Mutating a minibinder against a Rhodobacterales sulfotransferase domain protein

The target is a sulfotransferase domain protein from Rhodobacterales: MSKIYFSLASGRSGSAWLAEFLSTNLGFDAVHEPLGIEDFGTRMPSIRLMRSFNSYGSNQEVRRFWQQKLDELPTDEPYAETNHTLGKCGLIEAIADHPRAPDTTVIVLRRSLSRQCASYINRHDFSNITTLWQWYLTPQYPSNIVNSAPFEKMGQSGTALWYTLEMECRQTYYERLFGDRIRFVHAQLEEITRPQGAAAFLAELGHVAAPILPDKKNASQIATSQDLVAKIDHMIAQLGFDPDGIVDRYLDTFGAVDVTKRTNAA

The starting binder is: QRKFDINDEYETLDFIILGQYHFGDNRKAFRQLLKKLKKLVPDNPEIQRILRSLIDDLSDDDDDDEDDEPYDDEVEEFIEKYLEV

The two are predicted to dock like this:
């Protein structure tokens, strides 16, 4: 009855714009990244929780955090949250086991991978990714889907690219595993920022009305270099990046390790 | 009012992330916050390493003048509001 919406996206994919789009068109305030001090450890996963999930999976601490948040969501009015952490911290696993799973839509927000990666580089996040992002998602986490070793020789740009590709694989992974219990709806930023794509996206959410398109948010003052984007596109092609194949091998590795270890990896 | 506990490693990291979101587009202000924080935090080797790395990553070759603190009021207000020293 009352709908719940969560974004599943890496950063630099338009999640702030998506929150404003949802608020404007669905008629209730969508939350974008609850970043007050009161929110860390309650509405926003803390660094402790993020590292716990990425080191030890959906352990009791992680499940307890999300169970409490999901239990406190409104039952008589809609809720939506866009937040880059939601694919990195055990939320999707917790939704799948929660009574509100049938009411929940995960919005898989995508953007051109090369432009997303270029946006990280242009923000100077490139120089900080290995230092700050170890708190969100670091190449050294044992549960990572994308092998980070090839990216280490590419320097800090390699870390930005690895992160972009890892999040694409997490988007693929979660829909593969939980798509029969949770509704996944896809949104390509380049399409939903245009009237026809916006209308189609709203219709998938059950809203048949003329879309209202908010202004761009978080636009960089530094123009994106087309040479940089083309270079990143070339690197992705040379890697033979295939998220479906990568996720297949990742899932087979858990099964191929042995049957008894599948129960221990939970 | 809740404040981050400077003696807890993970709460200190959460404070740094809040600061990055608050000052992030203003690299000088964020760097100034980190330099003040480095003087305030306990002698924790991991936190000191992270702060040193972030401060260095944010530096301009000409910006190591300790007399130039153009964002001191904003930084002090942020610390007073959010950090338990």
């Amino acid at each position: 009855m009352s709908k719940i919406y969560f974004s599943l996206a890496s950063g630099r994919s338009g999640s702030a714009w998506l929150a404003e789009f949802l608020s404007t068109n669905l008629g209730f305030d969508a939350v974008h990244e609850p970043l007050g001090i009161e929110d860390f450890g309650t509405r926003m996963p803390s660094i402790r929780l993020m590292r716990s999930f990425n080191s030890y999976g959906s352990n009791q601490e992680v499940r307890r955090f999300w169970q409490q948040k999901l239990d406190e969501l409104p039952t008589d009015e809609p809720y939506a949250e866009t937040n880059h952490t939601l694919g990195k911290c055990g939320l999707i696993e917790a939704i799948a086991d929660h009574p509100r799973a049938p009411d929940t839509t995960v919005i898989v927000l995508r953007r051109s991978l090369s432009r997303q990666c270029a946006s990280y580089i242009n923000r100077h996040d490139f120089s900080n990714i290995t230092t700050l992002w170890q708190w969100y998602l670091t190449p050294q986490y044992p549960s990572n889907i994308v092998n980070s070793a090839p990216f280490e020789k590419m320097g800090q740009s390699g870390t930005a690219l690895w992160y972009t590709l890892e999040m694409e694989c997490r988007q693929t992974y979660y829909e593969r595993l939980f798509g029969d219990r949770i509704r996944f709806v896809h949104a390509q930023l380049e399409e939903i920022t245009r009237p026809q794509g916006a209308a189609a996206f709203l219709a998938e959410l059950g809203h048949v009305a003329a879309p209202i398109l908010p202004d761009k948010k978080n636009a960089s003052q530094i123009a994106t270099s087309q040479d940089l984007v083309a270079k990143i596109d070339h690197m992705i092609a040379q890697l033979g990046f295939d998220p479906d194949g990568i996720v297949d091998r990742y899932l087979d590795t858990f099964g191929a390790v042995d049957v008894t270890k599948r129960t221990n990896a939970a | 009012q809740r404040k981050f506990d400077i003696n807890d490693e993970y709460e200190t990291l959460d404070f740094i992330i809040l600061g990055q979101y608050h000052f992030g587009d203003n690299r000088k202000a964020f760097r100034q916050l980190l330099k003040k924080l480095k003087k305030l935090v306990p002698d924790n080797p991991e936190i000191q390493r992270i702060l040193r790395s972030l401060i260095d990553d944010l530096s301009d070759d000409d910006d190591d003048d300790e007399d130039d603190e153009p964002y001191d009021d904003e930084v002090e207000e942020f610390i007073e509001k959010y950090l338990e020293v």

All structures and binding outcomes here come from prediction, and none has been measured.

Trial 1 mutates the binder's third helix, R to K at position 49 and I to A at position 50, and scores above the starting design. R49 only grazes target Q134, and K49 has no lasting contact. A50 sits against target W135, as the isoleucine did. A small side chain may fit better beside that bulky ring, though neither mutation is tested alone. Both carry forward in the current lead.

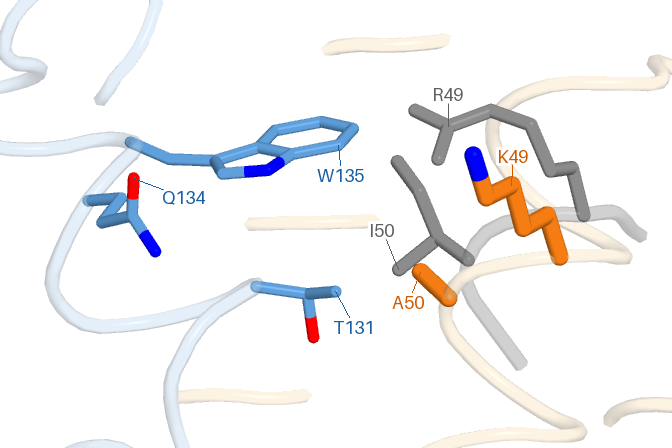
I to A at position 50 and R to K at position 49, with old side chains gray, new ones orange, and target T131, Q134 and W135 blue. Throughout, dashed lines are the polar contacts of just the one model drawn; the text goes by what most predictions agree on, which may be fewer bonds.

Trial 2, Y to E at position 10 and D to W at position 14, is expected to reduce affinity. Both lie in the first helix. Y10 loses its hydrogen bond to target R51, and D14 its bond to the backbone of target I47. The binder shifts, with E10 bonding to the target's R48 backbone and W14 reaching target L35 and M44, but these gains apparently do not compensate.

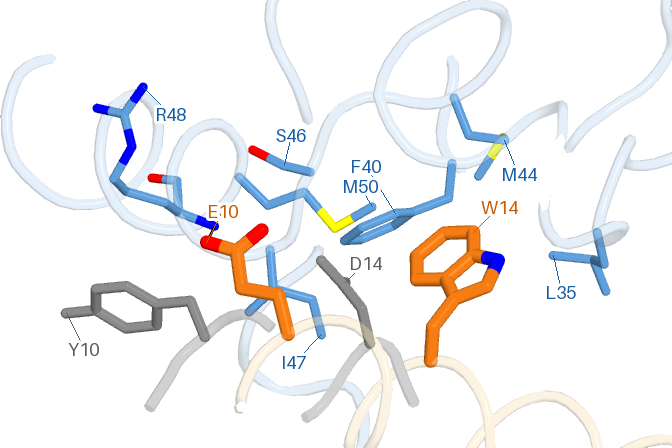
D to W at position 14 and Y to E at position 10, near target F40, I47 and R48.

Trial 3 combines L to W at position 13 with Y to M at position 82 and scores below the current lead. In the first helix, W13 keeps the leucine's contacts with target I47 and W135 and adds L132. In the fifth, M82 still meets target I37. The contacts do not explain the drop.

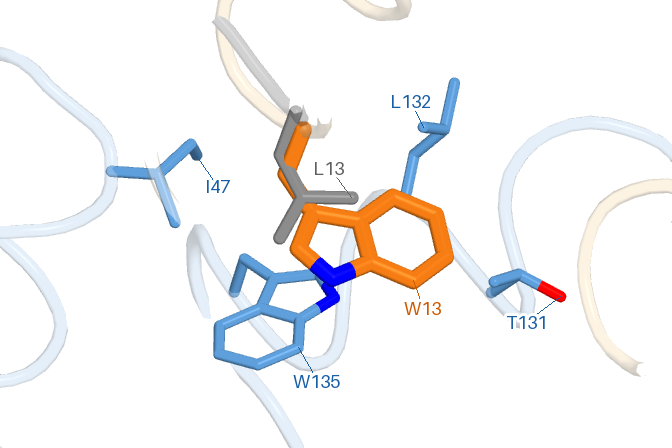
L to W at position 13, beside target I47, L132 and W135.

Trial 4 makes I to V at position 17, D to K at position 60 and E to K at position 80, and predicted affinity falls. On the first helix, I17 rests against target F40, I47 and Y136, and the shorter valine misses Y136. Lost hydrophobic packing may contribute, although the two charge reversals could matter even without steady target contacts.

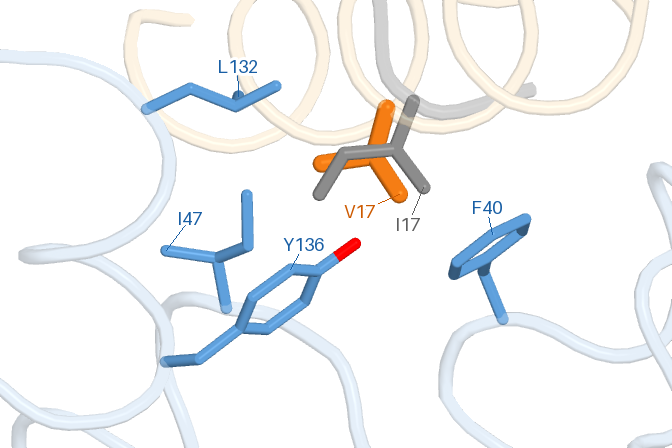
I to V at position 17, among target F40, I47 and Y136.

In trial 5, F to M at position 4 and D to L at position 57 score below the current lead. Loop residue M4 still touches target I37 and F40, and L57 in the third helix stays against target N128, but binder L18 loses target F40. Leucine may also be a poor neighbor for a polar asparagine.

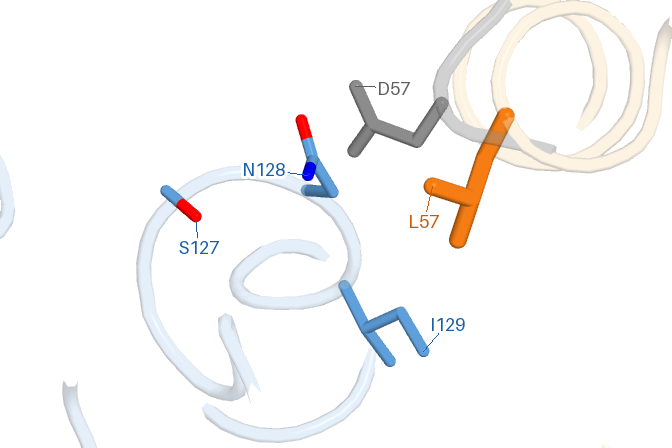
D to L at position 57, next to target S127, N128 and I129.

Trial 6 brings L to P at position 18 and Y to H at position 82, which are expected to reduce affinity sharply. Both original residues touch target I37, and L18 also meets target F40. The variant cannot be placed reliably on the target. Proline lacks the backbone amide hydrogen a helix uses, so damage to the first helix is a plausible cause.

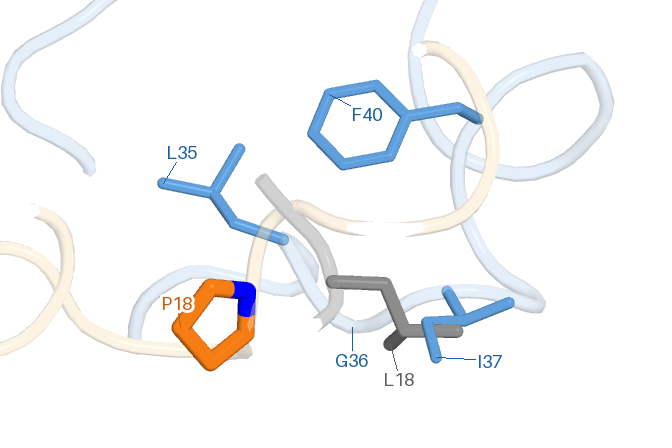
L to P at position 18, with target L35, I37 and F40.

Trial 7, I to Q at position 17 and E to S at position 46, scores below the current lead. Q17 keeps target F40, reaches L132 and hydrogen bonds to Y136, but leaves target I47. Binder position 46 has no stable contact either way. Burying a polar amide in these greasy surroundings may cost more than the hydrogen bond returns.

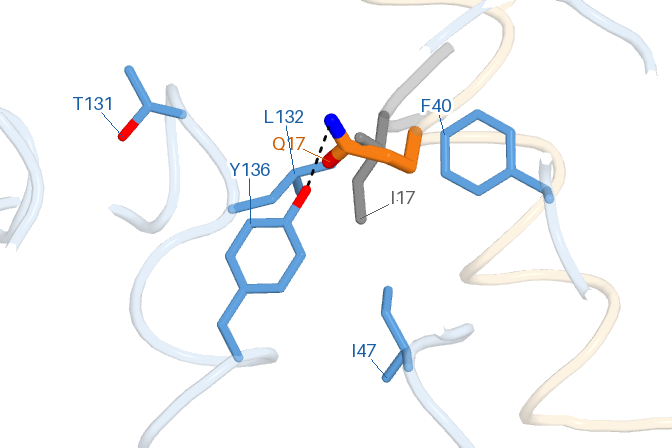
I to Q at position 17, with target F40, I47, L132 and Y136.

Trial 8 changes I to L at position 17, R to L at position 27 and L to N at position 54, and is expected to reduce affinity. L17 keeps the isoleucine's partners, and position 27 stays off the target. In the third helix, N54 retains target L132 but trades packing against I129 for a hydrogen bond to T131. That trade or the altered shape at position 17 could be responsible.

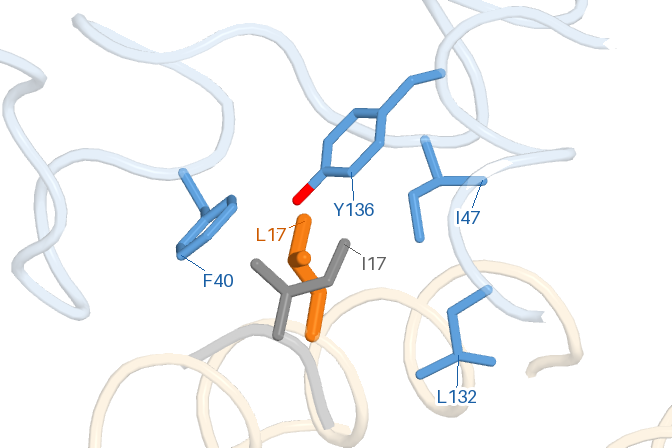
I to L at position 17, facing target F40, I47 and Y136.

With R to P at position 2 and I to V at position 17, trial 9 scores below the current lead. The binder's opening loop loses the salt bridge from R2 to target E38, and V17 holds target F40 but not I47 or Y136. Either loss could account for the result.

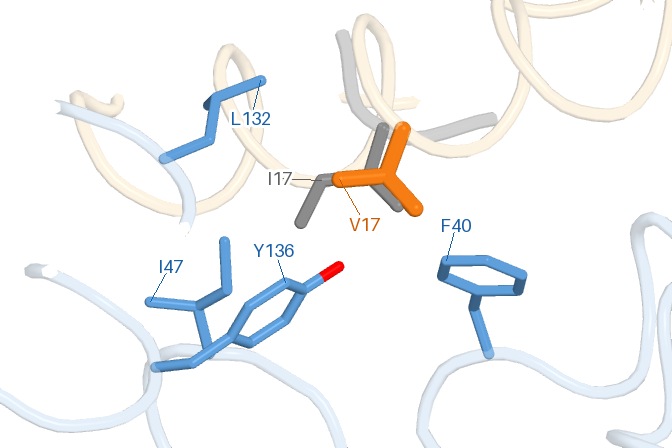
I to V at position 17, near target F40, I47, L132 and Y136.

Trial 10 makes L to I at position 18, R to Y at position 27 and A to L at position 50, and expected affinity drops. Positions 18 and 50 keep their partners, and Y27 in the second helix gains target F126, while binder F4 loses target F40. Renewed bulk at position 50, beside target W135, is one possible cost.

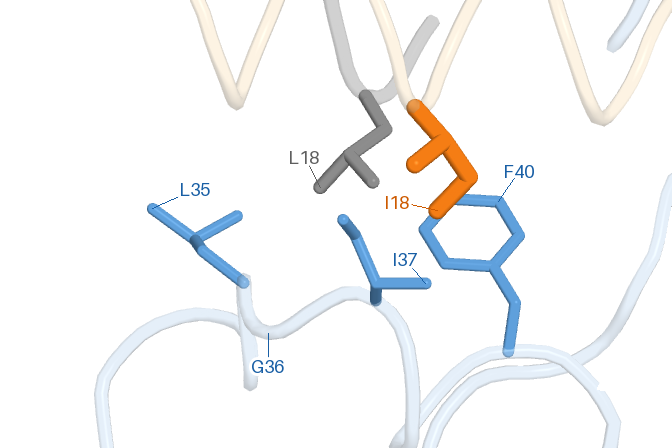
L to I at position 18, alongside target I37 and F40.

Trial 11 has D to K at position 8, E to L at position 9 and I to V at position 17, and scores below the current lead. Loop residue D8 forms a salt bridge with target R48 that a positive lysine cannot make. Position 9 has no steady contact and V17 keeps the isoleucine's partners this time, though binder D14 loses packing on target I47. The broken charge pair is a reasonable suspect.

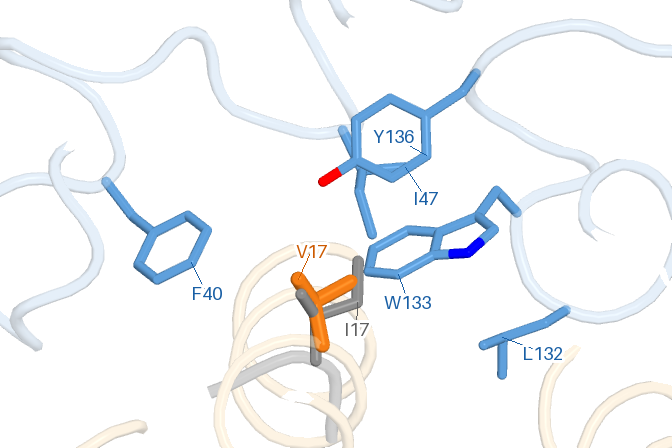
I to V at position 17, with target F40, I47, W133 and Y136.

In trial 12, R to V at position 2, F to Y at position 4 and D to L at position 14 are expected to reduce affinity greatly. No dependable binding arrangement emerges. Valine cannot replace the salt bridge to target E38, nor can a leucine side chain hydrogen bond to the target's I47 backbone, and tyrosine adds a hydroxyl where F4 met target I37 and F40. Any of these might contribute.

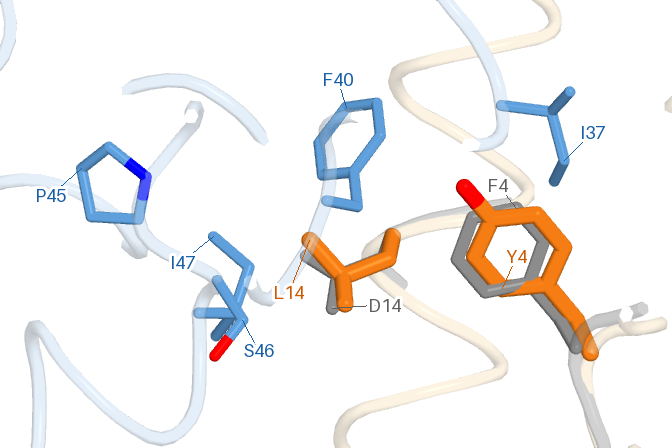
D to L at position 14 and F to Y at position 4, overlaid on the earlier pose near target I37, F40 and I47.

Trial 13 introduces Y to K at position 21, A to I at position 50 and D to I at position 57, scoring below the current lead. K21 in the first helix still touches target L35, though probably less snugly than an aromatic ring. I50 restores bulk beside target W135, and I57 only brushes target N128.

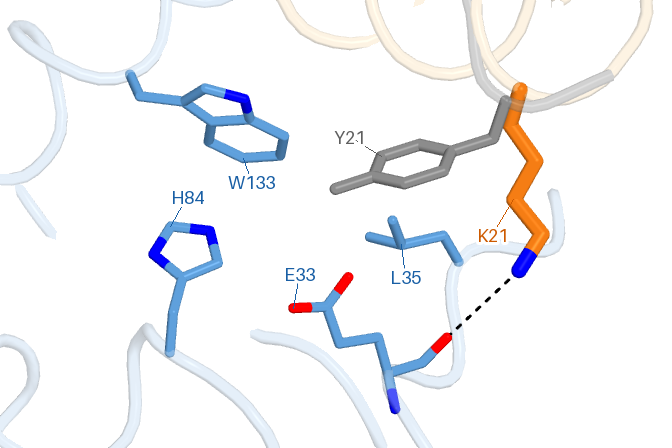
Y to K at position 21, near target E33, L35 and W133.

Trial 14 changes the binder's I to V at position 47, L to E at position 54 and D to Y at position 57, and is expected to enhance affinity greatly. Where L54 lay against target I129 and L132, E54 hydrogen bonds along the target loop, to N128, the backbone of I129 and T130, and T130 itself. A carboxylate suits exposed backbone amides and a threonine hydroxyl, so this network may explain much of the gain.

The binder also shifts. Its V47, previously an isoleucine without steady contact, meets target W135, as do its E9 and Y10. Y57 stays against target N128, while binder F4 leaves target F40. The three mutations cannot be credited separately, and all join the current lead.

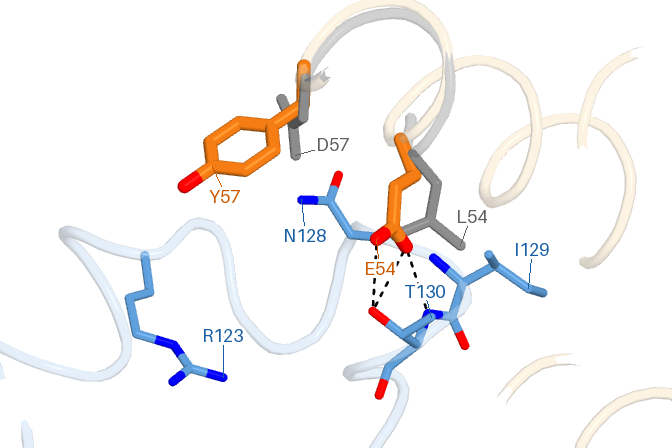
L to E at position 54 and D to Y at position 57, with the old binder overlaid on the new pose by target N128, I129 and T130.

Trial 15, E to P at position 9, Y to L at position 10 and A to V at position 50, scores far below the current lead. The binder moves, positions 9 and 10 both lose target W135, and L10 lacks the tyrosine's hydrogen bond to target R51. The backbone hydrogen bond between A50 and target I129 also disappears, perhaps because valine prevents so close an approach.

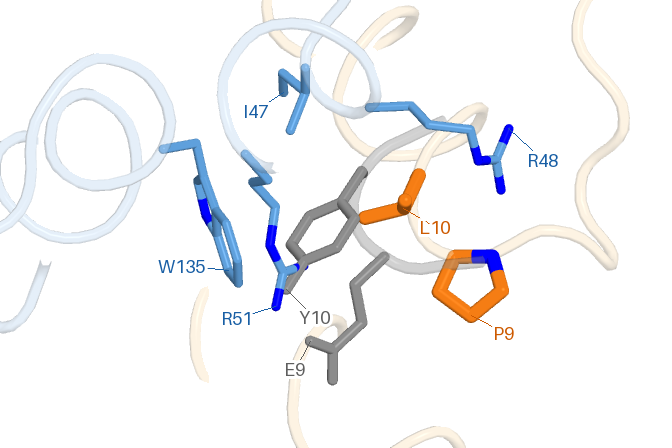
Y to L at position 10 and E to P at position 9, near target R48, R51 and W135.

Trial 16 pairs L to R at position 13 with E to D at position 46 and is expected to reduce affinity. The pose changes, and R13 keeps target I47 and W135 but loses I129. In the current lead, E46 hydrogen bonds to target W135, a contact that D46 lacks. Aspartate may be too short, and arginine's charge may sit poorly among hydrophobic neighbors.

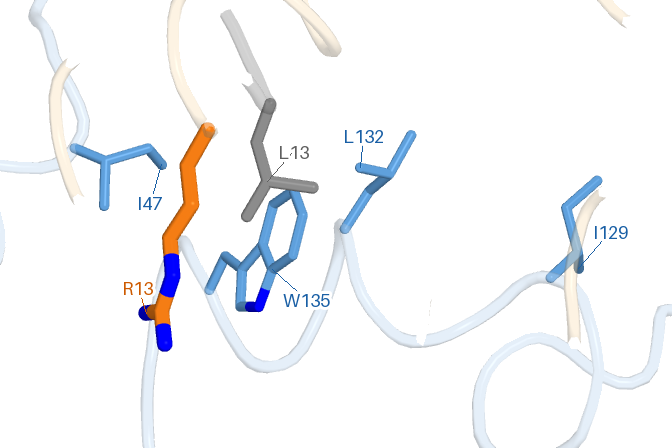
L to R at position 13, among target I47, I129 and W135.

In trial 17, L to F at position 34 and E to K at position 46 score far below the current lead. F34 in the second helix keeps target I129 and adds T130. However, K46 cannot accept a hydrogen bond from target W135 as glutamate can, and binder E9 and Y10 lose that ring too. These losses seem to outweigh the contacts gained, though crowding by F34 could also contribute.

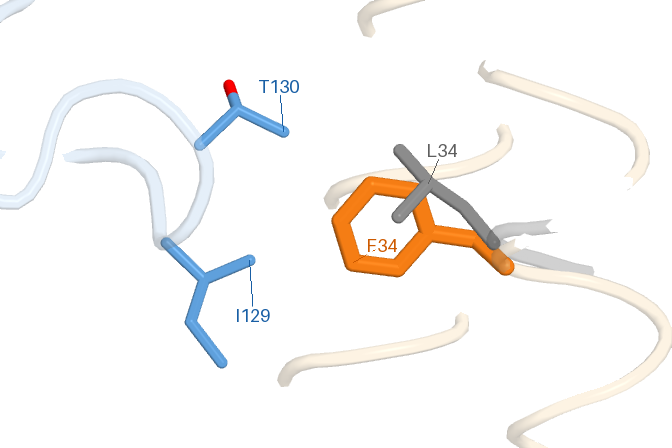
L to F at position 34, beside target I129 and T130.

The best design overall comes from trial 14 and scores far above the start. It carries V47, K49, A50, E54 and Y57, all in the third helix: QRKFDINDEYETLDFIILGQYHFGDNRKAFRQLLKKLKKLVPDNPEVQKALRSEIDYLSDDDDDDEDDEPYDDEVEEFIEKYLEV

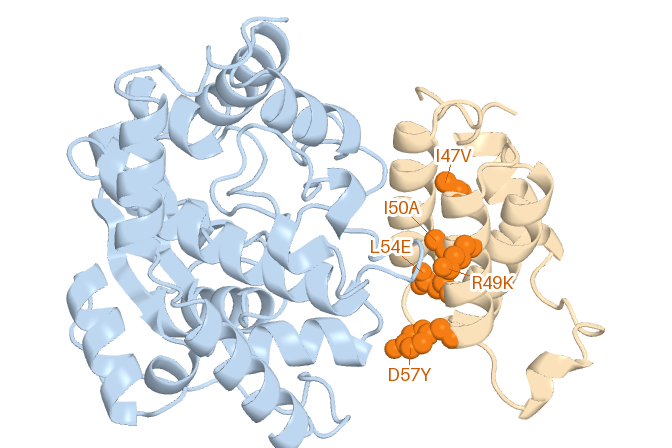
The whole final complex, with the target pale blue, the binder pale orange and side chains that differ from the start as orange spheres.

The predictions favor a binder that covers two neighboring areas of this target. Around target F40 and I47, the first helix supplies aliphatic side chains at L13, I17 and L18, with aromatic Y21 against target L35. Polar anchors flank them: D14 bonds to the target's I47 backbone, Y10 to target R51, and acidic D8 pairs with target R48. Along the target loop from N128 to T130, the favored combination is a small residue at binder position 50, a hydrogen-bonding glutamate at 54 and tyrosine at 57. Target W135 is best surrounded by binder E9, Y10, L13, E46 and V47.

The predictions disfavor proline within the first helix, larger side chains at position 50, hydrophobic replacements for D14, positive charge at 8, 13 or 46, and every tested substitute for I17. Since each trial changes several residues, these preferences are inferred from combinations.